A minibinder against a SnoaL-like domain protein, edit by edit

The target was a SnoaL-like domain-containing protein from Actinomycetota, possibly one domain of a longer chain. SnoaL-like domains typically fold as a curved sheet with helices packed against it.

Target sequence: MDLQEISDRLEIEGVLVRYTRAIDAGDWDALDSVFTPDAEIDYTESGGIADTYPAVKAWLAEVLPAFFPRRMHSLAQVDARLDGDTAQVTAYFHNPMPLPEPGGADGPDATNIVEFGGLYHHTMVRTADGWRSRRLHEEIVWKRGL

The binder was a minibinder of 76 residues, and this was the first baseline.

Starting binder sequence: MKKPIDMVESFVQFIIDSFPDPADKKEAKEIYEKLIKKFKETLDSDDEEIREKGWKEYKDGILEALNKYLKSRRKQ

Predicted complex (target, then binder):
Amino acid sequence: MDLQEISDRLEIEGVLVRYTRAIDAGDWDALDSVFTPDAEIDYTESGGIADTYPAVKAWLAEVLPAFFPRRMHSLAQVDARLDGDTAQVTAYFHNPMPLPEPGGADGPDATNIVEFGGLYHHTMVRTADGWRSRRLHEEIVWKRGL
Amino acid sequence: MKKPIDMVESFVQFIIDSFPDPADKKEAKEIYEKLIKKFKETLDSDDEEIREKGWKEYKDGILEALNKYLKSRRKQ
Repeated sequence: MDLQEISDRLEIEGVLVRYTRAIDAGDWDALDSVFTPDAEIDYTESGGIADTYPAVKAWLAEVLPAFFPRRMHSLAQVDARLDGDTAQVTAYFHNPMPLPEPGGADGPDATNIVEFGGLYHHTMVRTADGWRSRRLHEEIVWKRGL
Repeated sequence: MKKPIDMVESFVQFIIDSFPDPADKKEAKEIYEKLIKKFKETLDSDDEEIREKGWKEYKDGILEALNKYLKSRRKQ
């Protein structure tokens, strides 16, 4: 493994980390550093939409805060297969999300936890601004709390 | 331009479909239909504050119904 490949693998993991931090924080504009402007995203296995990144970004910003204001994505077992300026990247994820309770409390004491476990499947590309995802498919392996 | 109700429809249907008991699915669908009908009555208001309040009430109603169902299911 040469220095360029090491750098590429670290940047690719950085894209995955920026994704989780952006989603969990509700910092939707930070997703511009994760996806290409024309990326295609498929969230249909968890009840979301499949569309281009701008449409999915608007959807995330409207829907996630309405139902799941707190989120915590954990990533594991990153497998990146590089081929020049492209990479096929999979990662396991687990995302527990407390459902807000009537009466205003929505925090560590929430008793209704909805959670998804699955894989992210990305096609990533090297751009002038670094690595970005141009395609994401969210595969759901299991869900709990529904 | 997608309306807020269209943005949440797929997710609400996904939640309803996740219920294992057909009677619970039917009850959840009826509650959802009442909430969407109420929100549609405010959606076309000329007053932005009325539209925003309607959207908030719709979201809160969905959350209330879901929380009640999940608590009831856990105790069974």

The site on the target was mixed. One helix offered A58, W59, E62, V63, A66 and F67, a mostly greasy strip with an acid in it. Around it lay the loop at E45 to I49, the loop at L99 to P102, the pair T111 and N112, the strand residues F116 and K143, and the tail end at G145 and L146. The binder met this surface with its helices 1 and 3. From helix 1, M7, V8, F11 and F14 supplied mostly greasy contacts. From helix 3, I62, L63 and L66 did the same, while N67, R73 and R74 added hydrogen bonds.

Everything here about structure and binding was inferred by computation; none of it was observed at the bench. Each step was compared with the baseline, which changed only when a step was predicted to improve on it.

Step 1. The edits were I62K/N67Q, both on the binder's helix 3. The I62K/N67Q variant was annotated as strongly affinity-lowering, a prediction, and the baseline stayed put. Before, I62 packed against the target's F67, while N67 bonded to the backbone of P100 and to N112 and packed against P102. Afterwards the model could not place either new side chain with confidence. Setting a charged lysine against greasy F67 probably hurt, but the glutamine came along with it, so the blame can't be divided.

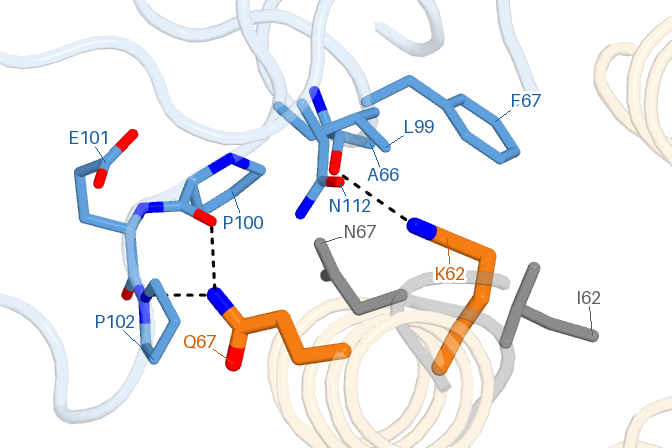
Close-up of I62K and N67Q, with the old side chains gray, the new ones orange, and target residues including F67, P100, P102 and N112 in blue. Throughout, dashed lines are the polar contacts of just the one model drawn; the text goes by what most predictions agree on, which may be fewer bonds.

Step 2. The edits were F11M on helix 1 and K59E on helix 3. The binder with F11M/K59E was predicted to underperform the baseline by a wide margin, so neither edit was kept. F11 had packed against G47, F67 and F68, with its backbone bonded to the backbone of G47; K59 had packed against A66. The variant's pose was too uncertain to show what replaced those contacts. Methionine is still greasy, whereas K59E reversed a charge, which may have been the costlier change. The pair alone can't settle that.

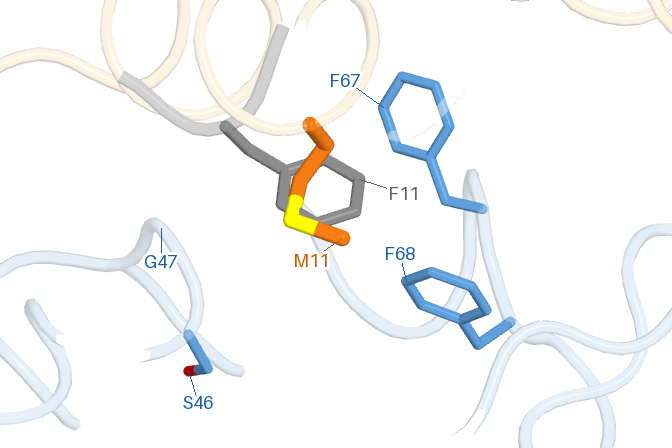
Close-up of F11M, with the target's S46, G47, F67 and F68 drawn.

Step 3. The edits were K71T/R74L, near the far end of helix 3. For the K71T/R74L variant, the interface was predicted to bind no differently, and the baseline was unchanged. R74 had bonded to the backbone of T111 and to N112; L74 only grazed those two residues. K71 had hardly met N112, but T71 formed a hydrogen bond to it. That new polar contact may have offset part of what the arginine gave up. Elsewhere, L70 gained packing on G145 and R73 lost its packing on L146.

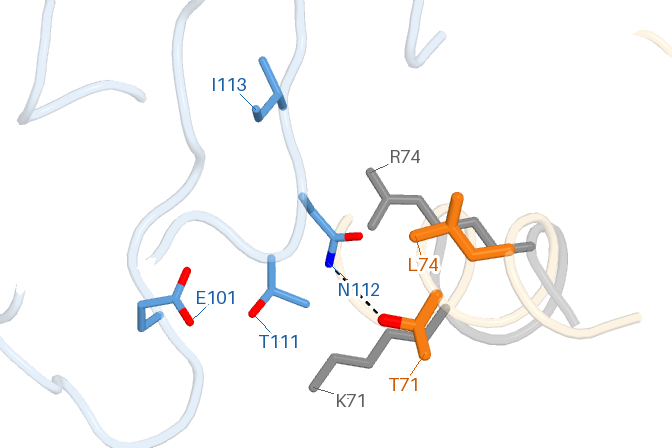
Close-up of K71T and R74L, with the target's E101, T111, N112 and I113 drawn.

Step 4. The edits were F14Y on helix 1 and R73K on helix 3. I'd call F14Y/R73K neutral for binding the target, as far as the prediction goes, and the baseline stood. Y14 kept the packing of F14 on S46, G47, F116 and L146, and exchanged packing on K143 for a hydrogen bond to it. R73 had bonded to the backbone of L146, and K73 held no lasting contact. S18 gained a bond to K143, while R74 lost its bond to the backbone of T111. Tyrosine keeps the aromatic ring and adds a polar group, which probably explains how it stayed in place.

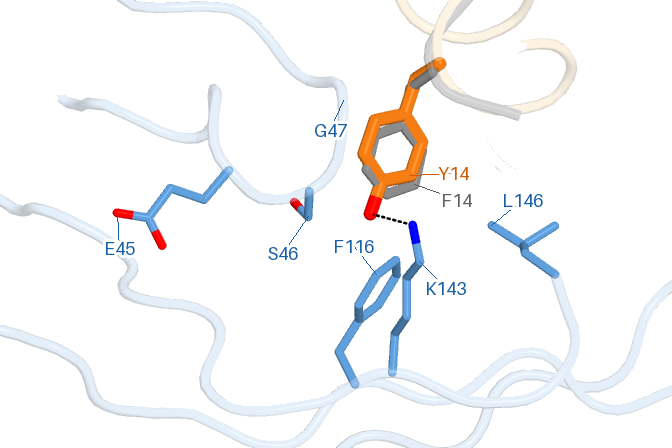
Close-up of F14Y, with target residues including S46, G47, F116, K143 and L146 drawn.

Step 5. The edits were I62W/L66A, one turn apart on helix 3. The I62W/L66A variant was annotated as strongly affinity-lowering, again a prediction, and was set aside. I62 had packed against F67, and L66 against L99. With both changed, no trustworthy placement emerged for either residue. One side chain grew much larger and the other much smaller, so a poor fit to this greasy surface seems likely. Which edit did more harm remained open.

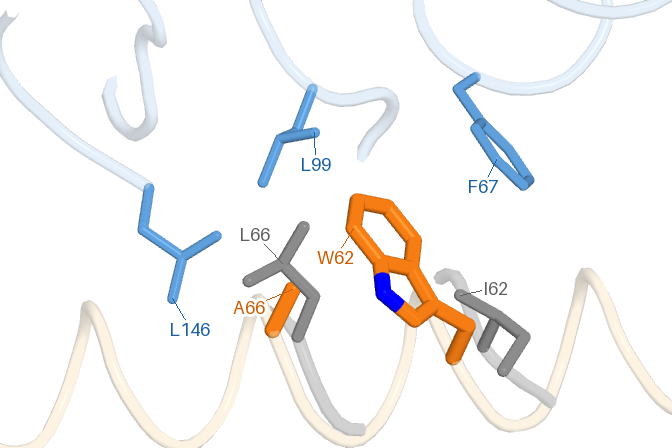
Close-up of I62W and L66A, with the target's F67, L99 and L146 drawn.

Step 6. The edits were F11K/K59Q, at the same two positions as step 2. The binder with F11K/K59Q was predicted to underperform the baseline, plainly though not drastically, and the baseline held. The old contacts were those of F11 with G47, F67 and F68, and of K59 with A66. The new ones could not be read reliably. A lysine facing two phenylalanines is a likely liability, but K59Q also removed a positive charge, and the two effects were not separated.

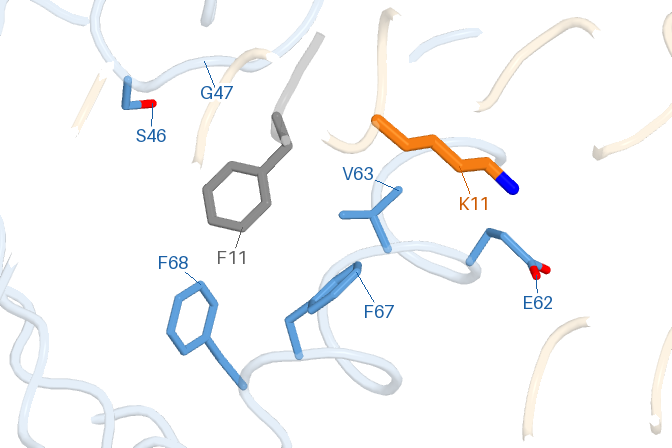
Close-up of F11K, laid onto the earlier design's pose, with target residues including G47, E62, F67 and F68 drawn.

Step 7. The edits were L66F/N67L, neighbours on helix 3. For the L66F/N67L variant, the interface was predicted to bind no differently, so the baseline carried on. F66 kept the packing on L99 and added L146. L67 packed on L99 but gave up the bonds to P100 and N112 and the packing on P102. S18 gained a bond to K143, while I15 and R73 lost packing on L146. Extra greasy contact may have balanced the lost polar ones.

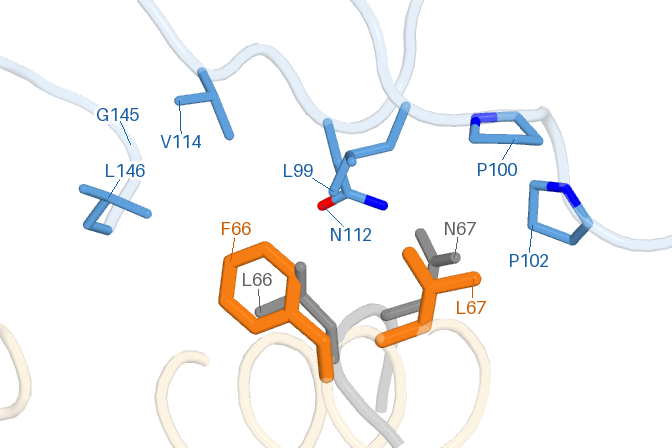
Close-up of L66F and N67L, with target residues including L99, P100, N112 and L146 drawn.

Step 8. The edit was P20S, in a loop of the binder. I'd call P20S neutral for binding the target, on the prediction, and it was not carried forward. Neither the proline nor the serine had a lasting contact with the target, which fits the flat result. L70 did lose packing on N112, and R74 its bond to the backbone of T111, but the contacts don't show why a change in this loop would cause that.

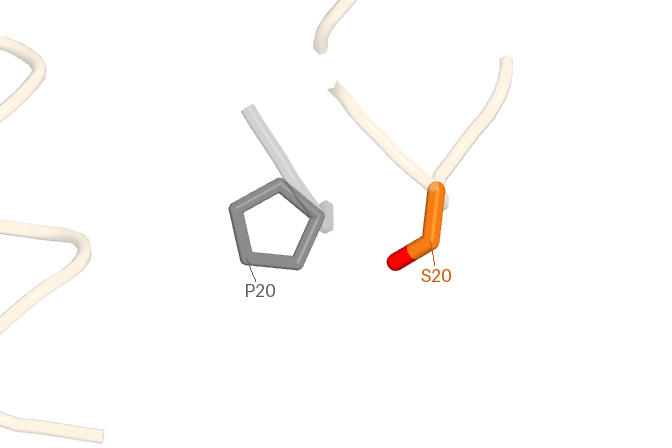
Close-up of P20S, where no target residue is close enough to be drawn.

Step 9. The edit was P4K, near the start of helix 1. The P4K variant was annotated as affinity-enhancing, by prediction, and it became the new baseline. P4 had merely brushed against the target's E62. K4 packed against E62 and formed a salt bridge with it. Pairing a positive side chain with this acid is the likely reason for the gain. K59 also picked up packing on F67, while M7 lost A58 and R74 lost its bond to the backbone of T111.

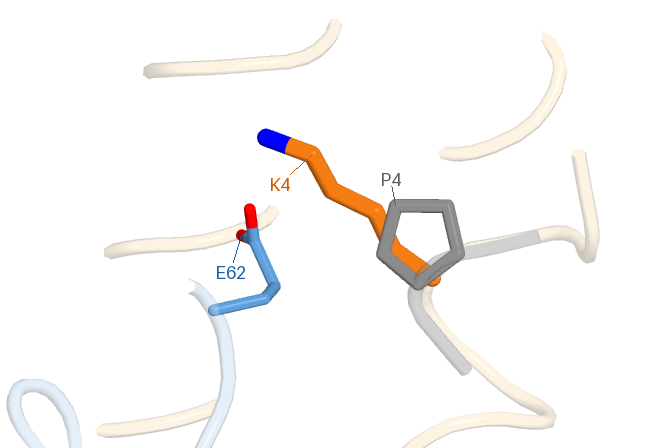
Close-up of P4K, with the target's E62 drawn.

Step 10. The edits were K4L/S18A, both on helix 1. The binder with K4L/S18A was predicted to underperform the baseline, so K4 and S18 were retained. L4 still packed against E62 but had no charge with which to keep the salt bridge. A18 packed against L146, where S18 had only skimmed K143 and L146. L70 lost its packing on L146. The missing salt bridge is the likeliest cause, though S18A was not tested apart from it.

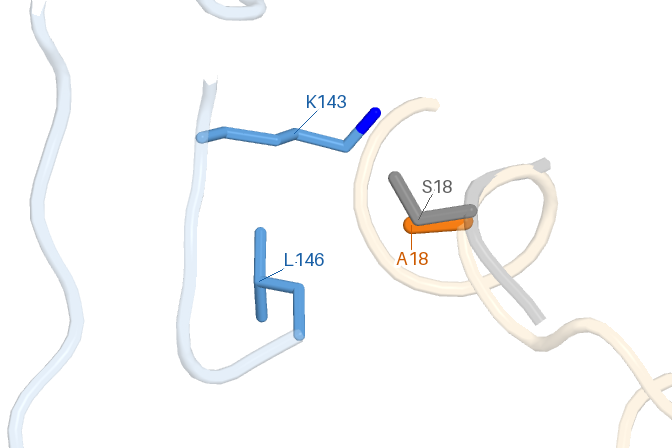
Close-up of S18A, with the target's K143 and L146 drawn.

Step 11. The edit was F11I, alone this time. For the F11I variant, the interface was predicted to bind far worse, and the baseline kept F11. In that baseline F11 packed against F67 and F68, with its backbone bonded to the backbone of G47. The isoleucine could not be placed with confidence. It is greasy too, so greasiness alone was evidently not enough here; the contacts don't say what else was missing.

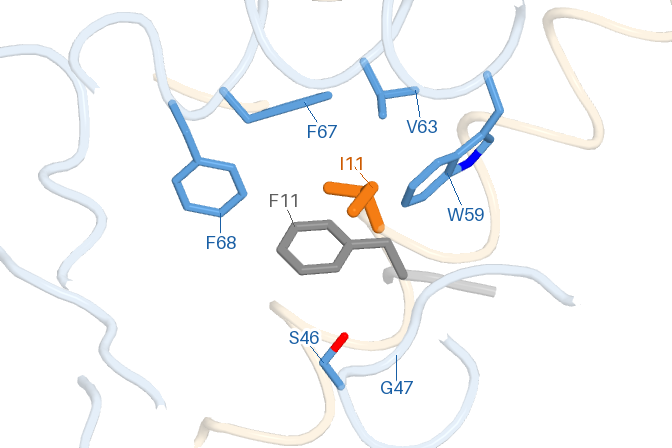
Close-up of F11I, with target residues including G47, V63, F67 and F68 drawn.

Step 12. The edits were F14Y on helix 1 and L70F on helix 3. I'd call F14Y/L70F a loser for binding the target, in the model's estimate, and the baseline was left alone. Y14 again kept S46, G47, F116 and L146 and bonded to K143. F70 exchanged packing on L146 for packing on L99, N112 and G145. S18 gained a bond to K143, and K59 lost F67. The contacts looked no poorer overall, so they don't explain the drop. F14Y had been neutral beside R73K, which casts some suspicion on L70F, but no more than that.

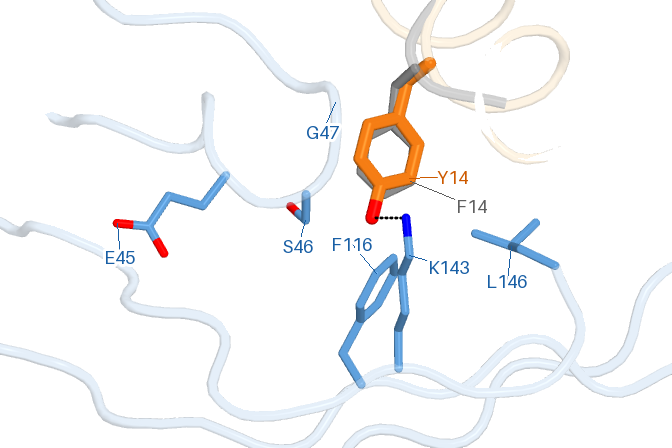
Close-up of F14Y, with target residues including S46, G47, F116, K143 and L146 drawn.

Step 13. The edit was I62L, on helix 3. The I62L variant was annotated as affinity-preserving, a prediction, and the baseline did not move. Both side chains packed against F67. Leucine and isoleucine are equal in size and similarly greasy, which probably accounts for the tie. F11 regained packing on G47, and L70 lost L146.

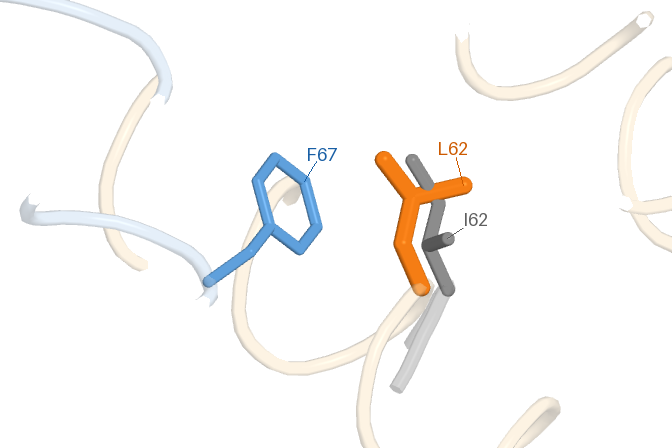
Close-up of I62L, with the target's F67 drawn.

Step 14. The edits were K3S, in the loop before helix 1, and N67H on helix 3. The binder with K3S/N67H was predicted to outbind the baseline, and both edits were carried forward. Position 3 had no lasting contact before or after. N67 had bonded to the backbone of P100 and to N112 and packed against E101. H67 kept all of that and added packing on L99 and P102. Histidine's larger, aromatic yet polar side chain probably helped, although K3S was never tested separately.

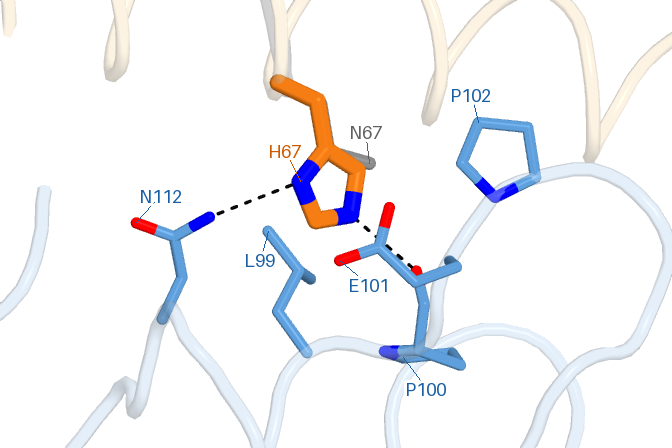
Close-up of N67H, with the target's L99, P100, E101, P102 and N112 drawn.

Step 15. The edit was L63K, in the middle of helix 3's contact face. For the L63K variant, the interface was predicted to bind far worse, and L63 stayed in the baseline. L63 had packed against F67, L99 and P100; K63 held on to F67 only. Placing a charge in this greasy patch is the probable fault. W55 moved its packing from A66 to E62, and K59 gained a salt bridge with E62, but K4 lost its packing there and H67 lost L99. The new contacts with the acid evidently did not compensate.

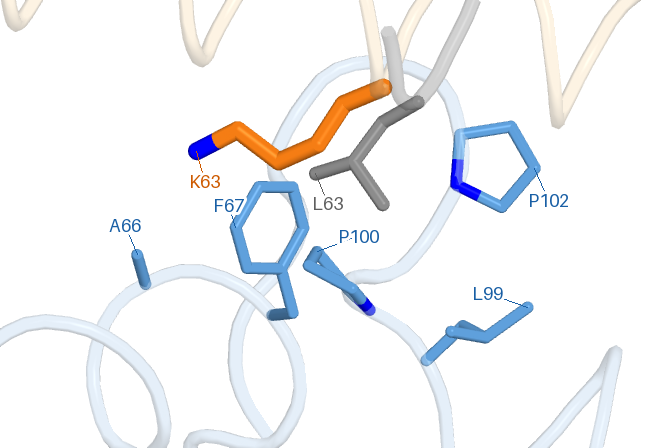
Close-up of L63K, with the target's A66, F67, L99, P100 and P102 drawn.

Step 16. The edits were F11L on helix 1 and K59R on helix 3. I'd call F11L/K59R a winner for binding the target, on the prediction, and both edits entered the baseline. L11 kept the packing on F67 and F68 and the backbone bond to G47. R59 kept the packing on A66 and F67 and added a hydrogen bond to the backbone of A66. That extra bond may have contributed, but the two edits were never separated.

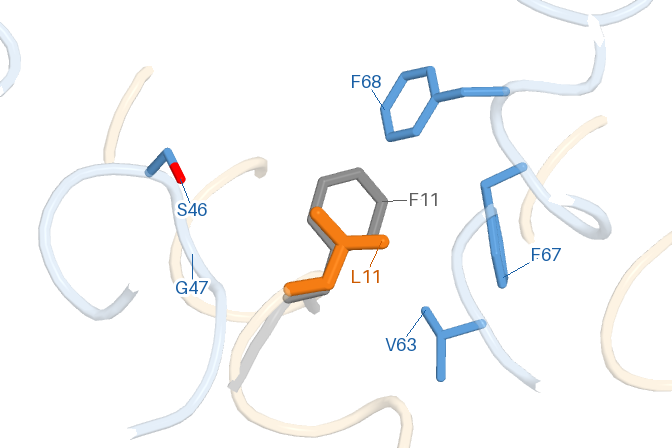
Close-up of F11L, with target residues including G47, V63, F67 and F68 drawn.

The design from step 16 was the overall best, predicted to bind far better than the start. It carried K3S, P4K, F11L, K59R and N67H.

Final binder sequence: MKSKIDMVESLVQFIIDSFPDPADKKEAKEIYEKLIKKFKETLDSDDEEIREKGWKEYRDGILEALHKYLKSRRKQ

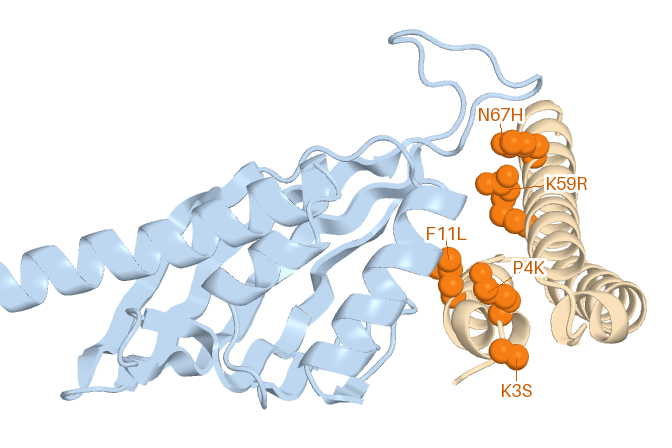
The whole final complex, with the target pale blue, the binder pale orange, and the side chains that differ from the start shown as orange spheres.

So what does this target want from a binder? The predictions favor a greasy core against F67 and the L99 to P100 loop. Position 63 wants leucine, since lysine alone was costly. Position 62 accepted isoleucine or leucine; lysine and tryptophan appeared only in failing pairs. At position 66, leucine served well and phenylalanine was tolerated beside N67L, while alanine fell in a failing pair.

Position 11, facing F67 and F68, was choosier. Leucine did well alongside K59R, isoleucine failed on its own, and methionine and lysine failed in company. Being greasy is not a sufficient guide there.

Around the rim, the predictions favor matching the target's polar groups. A lysine at position 4 suits E62. At position 59 a positive side chain looks best, with arginine in the winning pair and glutamate and glutamine in losing ones. Position 67 seems to like histidine, which can both pack on the loop and hydrogen-bond, though that rests on a paired edit. At position 14 an aromatic ring served throughout, and tyrosine offered no clear gain over phenylalanine.

What the predictions advise against is a charge pointed at the greasy patch, or the loss of the positive partner for E62. Changes near N112 and in the loop at position 20 mattered little in the combinations tried.